A tyrosine, set on a helix among lysines and acidic side chains, is the landmark of this site on the target, a tail fiber assembly protein from Enterobacterales.

Target sequence: MNYIYSAKNNAFYPIELKFEYENSKSWPDDGVAVSDSIFNEFSGQNSTGKIRASDSEGVPIWREQPPLTPDELIMGAENKRKYLIIEANDVINKNNWPSKLILKRLLEVEKISFNEWLDYIDALNAIDTSTAPNITWPIVPA

Starting minibinder, 81 residues: DLLAQILREIKMLKKMDPKEKKEFDRLVKRFFRKAGGKDFDDDEEEFFDRFLALMFYNPAAAQELLQDALLRFLLARRRRR

Computed backbone of the complex, before any changes:
């Protein structure tokens, strides 16, 4: 057998790469040896939208994916909003626009870009995440 | 080593806050850029768009997607030797 499956990690690990995984302290302690046919069937995405899970023996199976609850959808949207705001602030800070403005070094083209990113952040903050998944996300500035 | 860091951090993906997810996304992109050259092709861009979306809506699925991609990459690299 060429693979193990870790039910805890829901992942396959090739035995031929064991050394690489051990070097990163990532080899699972709950691995079950699986046939190549099990690996070939379960190692990708299921085309019908099912998710990979494990049976009581730790062997992979396909299971119906339950729909996300409204709370899970809202949480996902809130997390996406936080990520996008962090990304926007990172762009603003990497370009030193606030410092350049204070020191009167900000060029007119930079002022346009800075305002576009601030408008983007304002649009993100205005999103009503309770309407997830029916959210129109603002277009990221160039 | 970027790969070793990715393999350690991927197990914690569903516990990551948005800042940690951003840092992890950048780590993964940096690894694949180094391994594949300078720019992502259309298939790679599609993969990263999907991975980013899953990190927020279904972190368990994001972990599966990345684990499978890393596995396929490592096997392909080893078999070219």
């Amino acid at each position: 057998m060429n693979y193990i499956y870790s039910a805890k990690n829901n992942a396959f690990y090739p035995i031929e790469l064991k050394f690489e995984y051990e070097n990163s302290k990532s080899w699972p302690d709950d691995g079950v040896a699986v046939s190549d046919s099990i690996f070939n069937e379960f190692s990708g995405q299921n085309s019908t939208g099912k998710i990979r899970a494990s049976d009581s023996e730790g062997v992979p199976i396909w299971r119906e994916q339950p729909p996300l609850t409204p709370d899970e959808l809202i949480m996902g949207a809130e997390n996406k909003r936080k990520y996008l705001i962090i990304e926007a602030n990172d762009v603003i800070n990497k370009n030193n626009w606030p410092s350049k403005l204070i020191l009167k070094r900000l060029l007119e083209v930079e002022k346009i870009s800075f305002n576009e990113w601030l408008d983007y952040i304002d649009a993100l903050n205005a999103i009503d995440t309770s309407t997830a998944p029916n959210i129109t996300w603002p277009i990221v500035p160039a | 080593d970027l790969l070793a860091q990715i393999l350690r951090e991927i197990k914690m993906l569903k516990k990551m806050d948005p800042k940690e997810k951003k840092e992890f996304d950048r780590l993964v992109k940096r690894f694949f850029r180094k391994a594949g050259g300078k720019d992502f092709d259309d298939d790679e861009e599609e993969f990263f768009d999907r991975f980013l979306a899953l990190m927020f809506y279904n972190p368990a699925a994001a972990q599966e997607l990345l684990q499978d991609a890393l596995l396929r990459f490592l096997l392909a690299r080893r078999r070219r030797r």

All structures and effects on binding here are computed, not measured, and may be mistaken. Each design makes substitutions in the parent sequence, meaning the best binder so far.

Problem: The starting binder has no reliable placement on the target, so Arg78, in its fourth helix, has no assignable partners. What does R78K do?

Solution: The design is a better predicted binder and becomes the parent sequence. Lys78 forms a salt bridge with target Glu20, hydrogen-bonds to the backbone of target Glu16, and rests against Glu16 and Leu17. Both side chains are positive, so lysine's shorter length and compact tip may fit this acidic patch better.

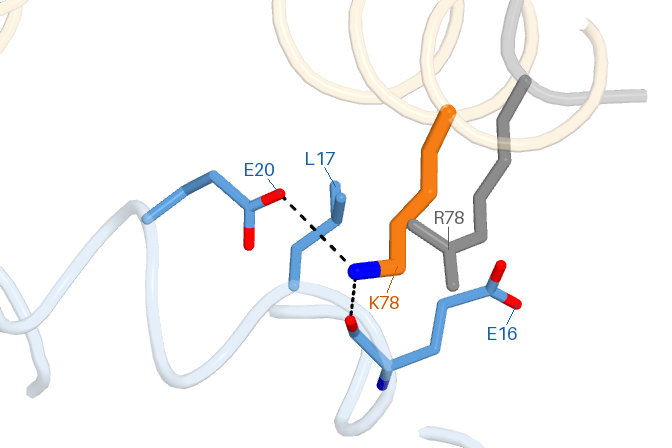
R78K, with the old side chain in gray, the new one in orange, and target Glu16, Leu17 and Glu20 in blue. Dashes in these pictures mark polar contacts in a single prediction; a bond that most other predictions lack is treated as absent in the text.

Problem: Asn58, in a binder loop, only grazes target Gln65. How does N58R fare?

Solution: It outperforms the parent sequence in silico and is kept. Arg58 hydrogen-bonds to target Gln65 and the Pro66 backbone, and lies against Gln65 and Leu68. Its length probably carries hydrogen-bond donors to a target loop that asparagine hardly reaches. Elsewhere, binder Asp68 gains a salt bridge with target Arg52.

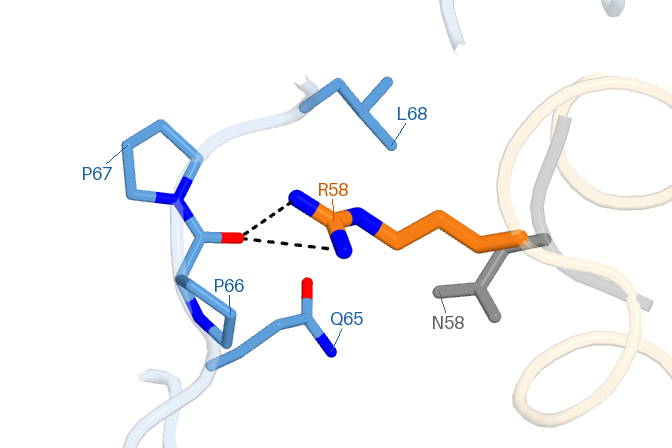
N58R beside target Gln65, Pro66, Pro67 and Leu68.

Problem: Binder Arg58 now engages target Gln65, Pro66 and Leu68. What follows from R58T?

Solution: This design is expected to be a much weaker binder, so arginine stays. The binder can no longer be placed with confidence. Short, branched threonine presumably cannot span the gap to the target loop.

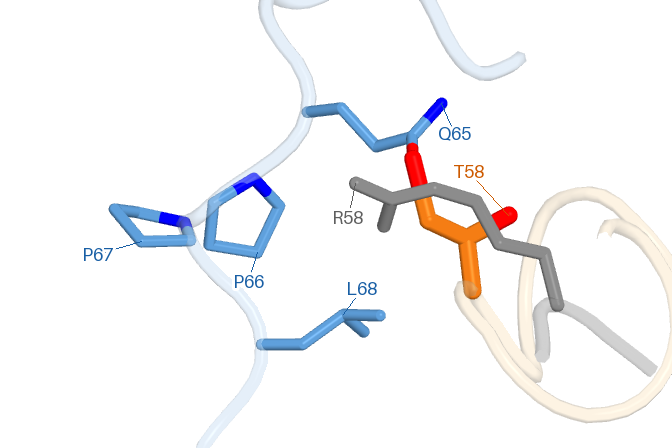
R58T with target Gln65, Pro66, Pro67 and Leu68.

Problem: In the binder's fourth helix, Leu71 sits against target Pro14 and Phe39, and Arg79 forms a salt bridge with target Glu16. What about L71F+R79Q?

Solution: The pair is predicted to destabilize the complex severely and is dropped. No dependable binding arrangement remains. The phenyl ring may crowd leucine's spot, and glutamine lacks the charge for a salt bridge, but the two effects cannot be separated.

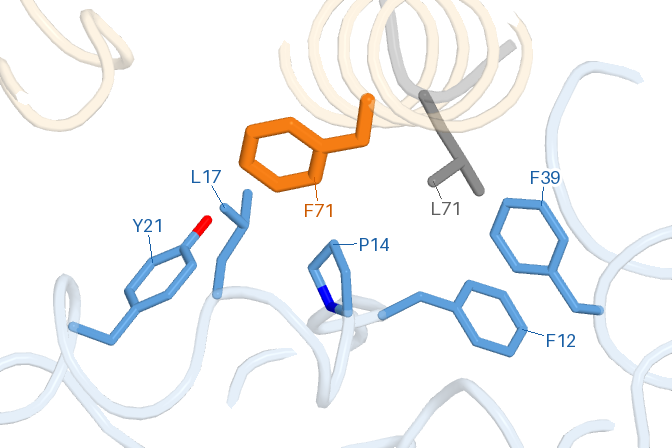
L71F among target Phe12, Pro14, Leu17, Tyr21 and Phe39.

Problem: Binder Arg58 hydrogen-bonds to target Gln65 and Pro66 and leans on Leu68. How does R58H compare?

Solution: It underperforms in silico and is not kept. His58 retains the hydrogen bond and packing with target Gln65 but misses Pro66 and Leu68, and binder Tyr57 comes away from target Leu73. Taken with asparagine and threonine, histidine suggests that this position needs arginine's reach as well as polarity.

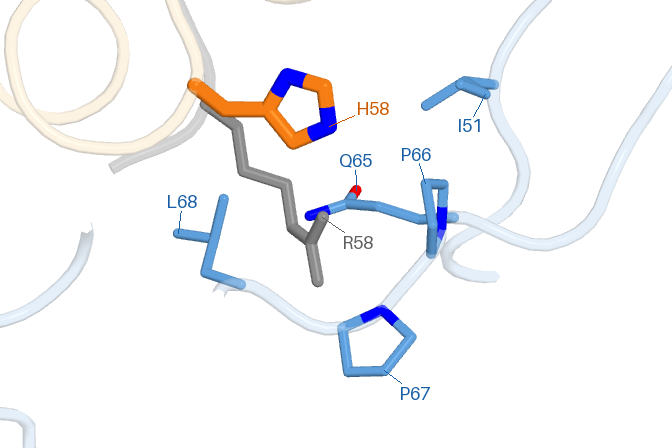
R58H near target Ile51, Gln65, Pro66, Pro67 and Leu68.

Problem: Lys22, in the binder's second helix, lies along target Tyr83, Ile86 and Glu87 and forms a salt bridge with Asp90. What is the effect of K22Y?

Solution: The substitution is predicted to stabilize the complex greatly and joins the parent sequence. Tyr22 keeps those neighbors and trades the salt bridge for a hydrogen bond and packing with target Asp90. Binder Lys21 also settles against target Tyr83, although binder Arg26 comes near the like charge of target Lys94. The ring likely covers this helical face better than a flexible chain, while its hydroxyl still serves the aspartate.

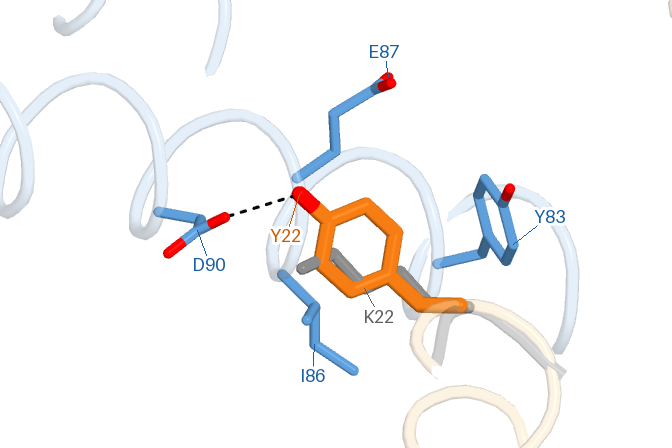
K22Y facing target Tyr83, Ile86, Glu87 and Asp90.

Problem: Arg26, in the same binder helix, pairs with target Asp90 near Lys94. Phe56, in a binder loop, covers target Gly76, Asn79, Lys80 and Tyr83. What does R26W+F56D do?

Solution: The result is a far poorer predicted binder, and the parent sequence stands. Trp26 merely brushes target Lys94, Asp56 retains only target Lys80, and binder Pro18 and Lys21 leave target Tyr83. Losing the aromatic cover, the salt bridge or both could be responsible.

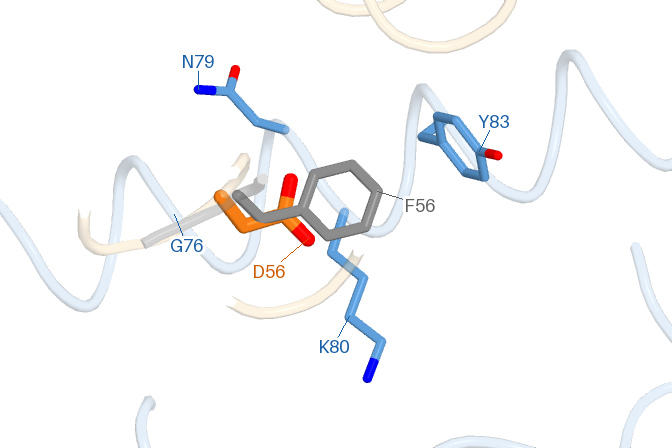
F56D with target Gly76, Asn79, Lys80 and Tyr83.

Problem: Binder Phe56 rests on that target helix, while Asp68, in the binder's fourth helix, bonds to the backbone of target Gly44 and pairs with Arg52. How does F56E+D68N fare?

Solution: It underperforms badly in silico and is discarded. Glu56 scarcely reaches target Asn79, Asn68 has only a hydrogen bond to target Arg52, and binder Pro18 and Lys21 again lose target Tyr83. An acid seems a poor replacement for the ring at binder position 56, though neither design tests that alone.

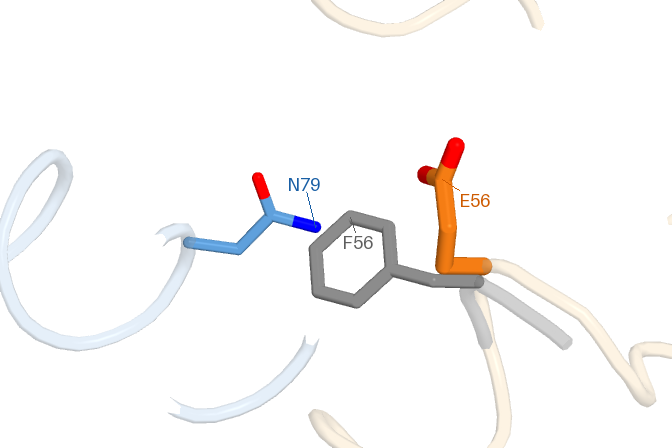
F56E near target Asn79, with the old binder laid onto the new pose.

Problem: In the binder's fourth helix, Glu64 hydrogen-bonds to target Asn10 and touches Arg52, while Leu71 contacts target Phe12, Pro14 and Phe39. What comes of E64Q+L71P?

Solution: The design is expected to be a stronger binder, and both substitutions carry forward. Gln64 lies against target Ile51 and Arg52 and bonds to the Arg52 backbone, while Pro71 touches only target Pro14. Binder Asp1 and Leu3 gain target Ser24 and Tyr21, respectively, as some other contacts lapse. The backbone bond may help, or proline, which often bends helices, may reseat the binder. Neither can take the credit alone.

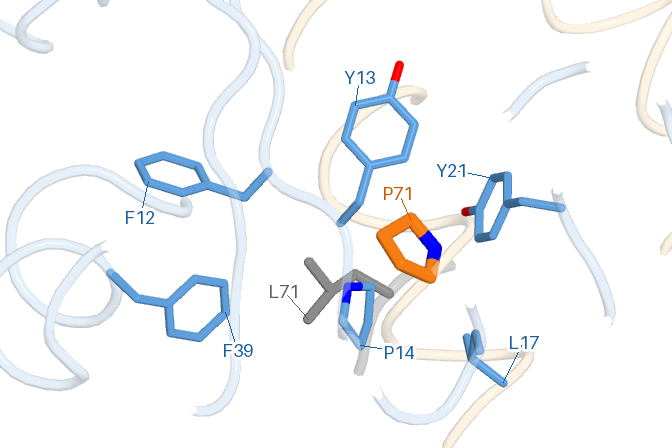
L71P among target Phe12, Tyr13, Pro14, Leu17, Tyr21 and Phe39.

Problem: Asp25, in the binder's second helix, just skims target Tyr83. What does D25K change?

Solution: Predicted binding is about the same, so the parent sequence stays. Lys25 gains a salt bridge with target Glu87, but binder Arg26 loses its own with target Asp90. The two changes may cancel.

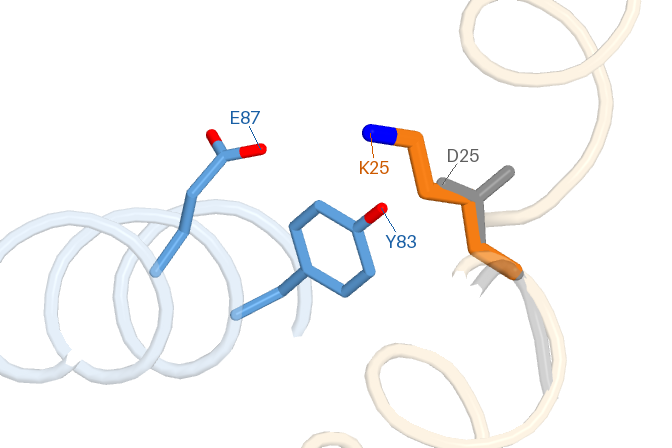
D25K beside target Tyr83 and Glu87.

Problem: Arg50, in the binder's third helix, leans on target Gln45. What happens when R50E reverses its charge?

Solution: The substitution is predicted to be harmless, but brings no gain and is not kept. Glu50 hardly meets target Gln45, and binder Leu74 picks up target Tyr21. The arginine's contact with an uncharged partner probably contributes little.

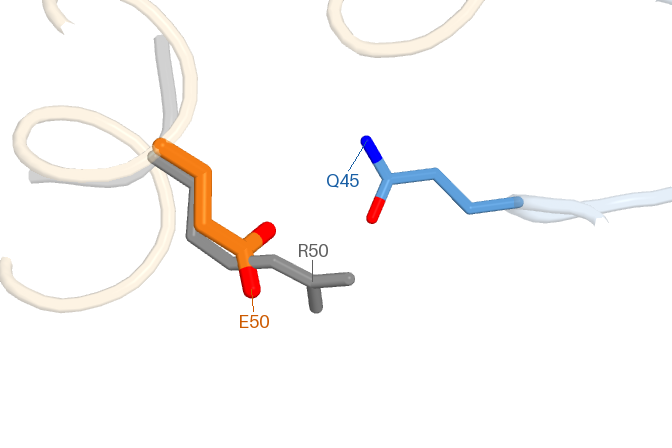
R50E next to target Gln45.

Problem: Gly36 and Leu70, in the binder's second and fourth helices, have no lasting contact with the target. How does G36S+L70I compare?

Solution: It runs about level in silico, leaving the parent sequence unchanged. Ser36 finds no partner and Ile70 only grazes target Tyr21, so both likely lie outside the core interface.

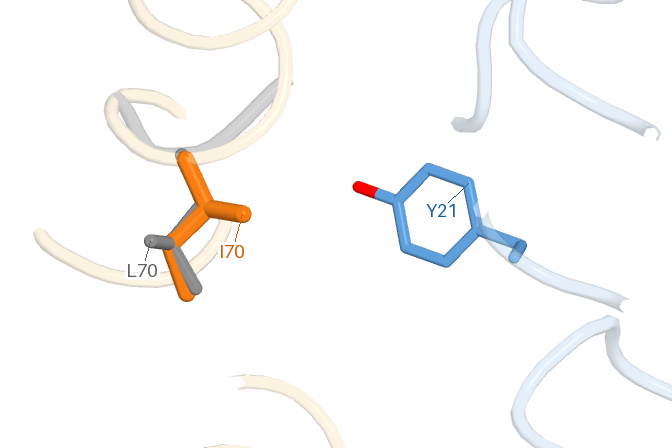
L70I near target Tyr21.

Problem: Leu7, in the binder's first helix, rests on target Tyr21, while Ala53, in its third, has no regular target partner. What does L7E+A53E do?

Solution: The design is neither a better nor a poorer predicted binder and is set aside. Glu7 lies against target Ser26, and Glu53 remains unengaged. Binder Leu74 takes up target Tyr21, while binder Arg50 leaves target Gln45. These look like minor exchanges at the rim.

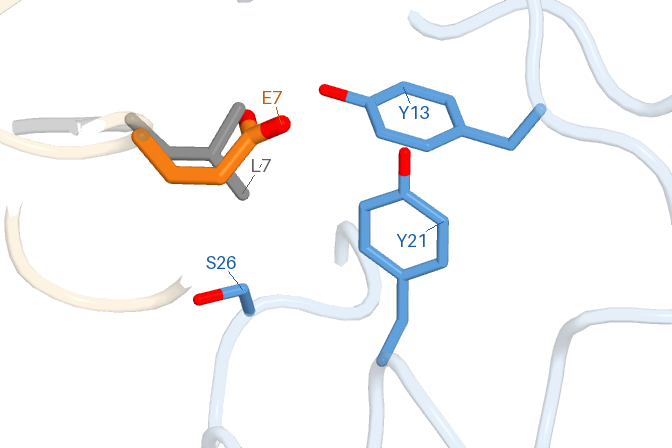
L7E with target Tyr13, Tyr21 and Ser26.

Problem: Gln63, in the binder's fourth helix, makes no consistent target contact. What about Q63R?

Solution: Expected binding hardly moves, and glutamine stays. Arg63 brushes target Asn9, while binder Lys11 loses its hydrogen bond to that residue, suggesting that the bond is dispensable.

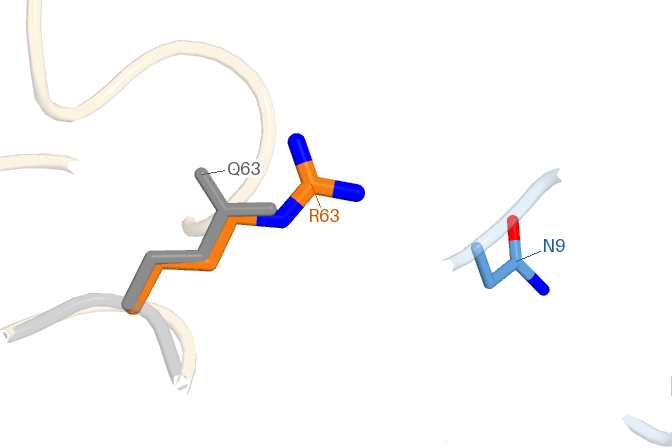
Q63R beside target Asn9.

Problem: Binder Arg79 forms a salt bridge with target Glu16. How does R79K fare?

Solution: It is predicted to be harmless, with no benefit to carry forward. The shorter Lys79 only just reaches target Glu16, and binder Lys78 loses its packing against target Glu20. The bridge at binder position 79 may be worth little, as is common for ion pairs exposed to water.

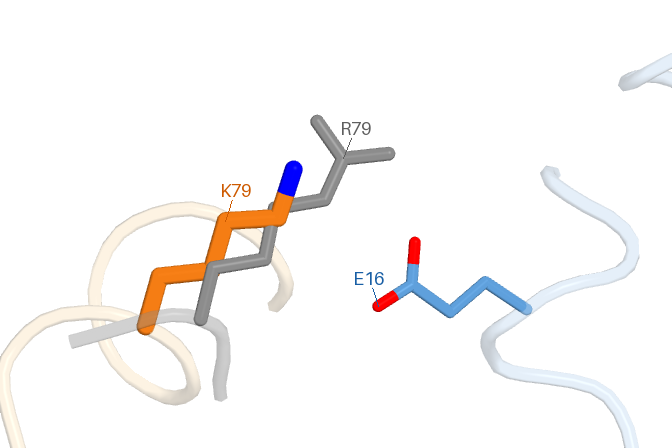
R79K facing target Glu16.

Problem: Binder Leu7 contacts target Tyr21, and Asp49, in the binder's third helix, has no persistent target partner. What is the effect of L7E+D49E?

Solution: The pair is predicted to be very harmful and is rejected. Glu7 still rests on target Tyr21, Glu49 stays unengaged, and binder Lys78 loses packing against target Glu20. These small shifts do not explain so large a drop.

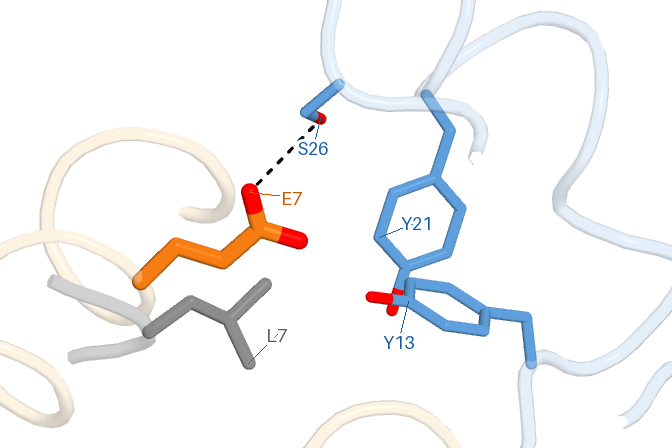
L7E, from L7E+D49E, near target Tyr13, Tyr21 and Ser26.

Problem: With binder Leu7 against target Tyr21, what does L7E do alone?

Solution: It roughly matches the parent sequence in silico and is not adopted. Glu7 touches target Tyr21 and Ser26, its methylene groups perhaps standing in for leucine. This points to D49E, alone or in combination with L7E, as the source of the preceding drop.

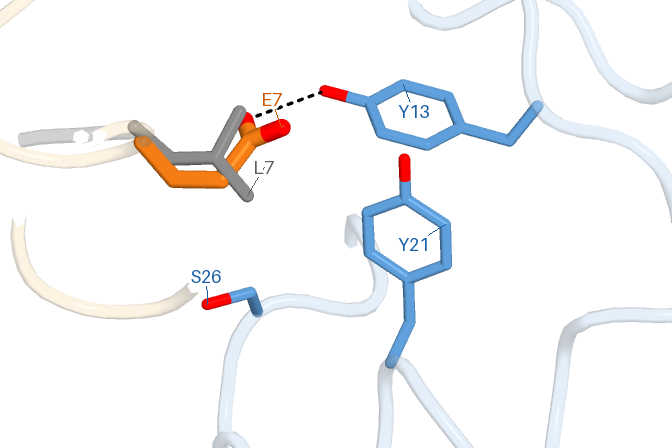
L7E alone, with target Tyr13, Tyr21 and Ser26.

Problem: Binder Arg50 touches target Gln45, while binder Gln63 has no settled target contact. What does R50E+Q63R yield?

Solution: Like each substitution alone, the pair leaves predicted binding about unchanged, and the parent sequence stands. Glu50 drifts from target Gln45, Arg63 skims target Asn9, and binder Lys11 loses its bond there. Both positions appear peripheral.

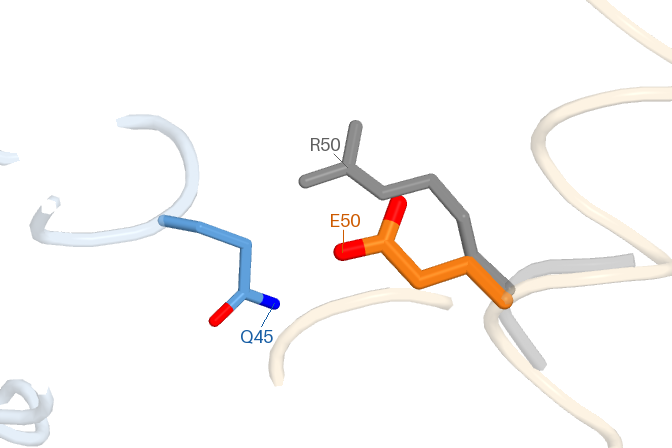
R50E, from R50E+Q63R, beside target Gln45.

The best design overall is K22Y+N58R+E64Q+L71P+R78K, a far better predicted binder than the start, with a confidently modelled interface.

Final sequence: DLLAQILREIKMLKKMDPKEKYEFDRLVKRFFRKAGGKDFDDDEEEFFDRFLALMFYRPAAAQQLLQDALPRFLLARKRRR

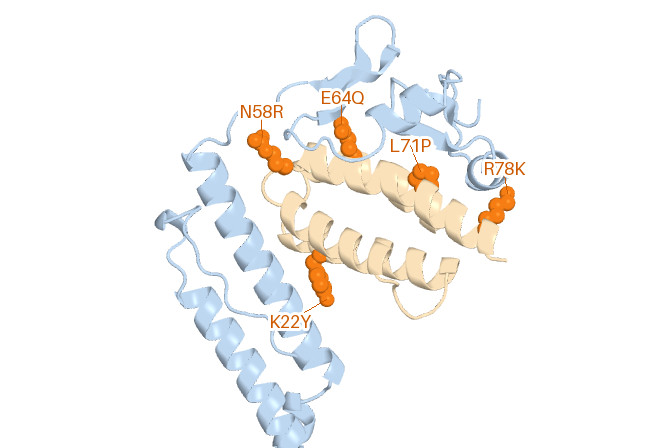
The final complex, with the target in pale blue, the binder in pale orange, and side chains that differ from the start as orange spheres.

Against this target, the predictions favor aromatic cover of the helix bearing Tyr83: a tyrosine at binder position 22, which also hydrogen-bonds to target Asp90, and probably phenylalanine at binder position 56. They favor a long hydrogen-bond donor, arginine, at binder position 58 to reach the target loop from Gln65 to Leu68, and lysine at binder position 78 for target Glu16 and Glu20. Binder Gln64 and Pro71 are favored as a pair, alongside the retained Asp68 and its salt bridge to target Arg52.

The predictions disfavor shorter side chains at binder position 58. On the evidence of paired substitutions only, they also warn against acids at 56, tryptophan at 26, asparagine at 68, glutamate at 49, and phenylalanine at 71 with glutamine at 79. The charge changes tried singly at binder positions 7, 25, 50 and 63 are tolerated but offer no predicted gain.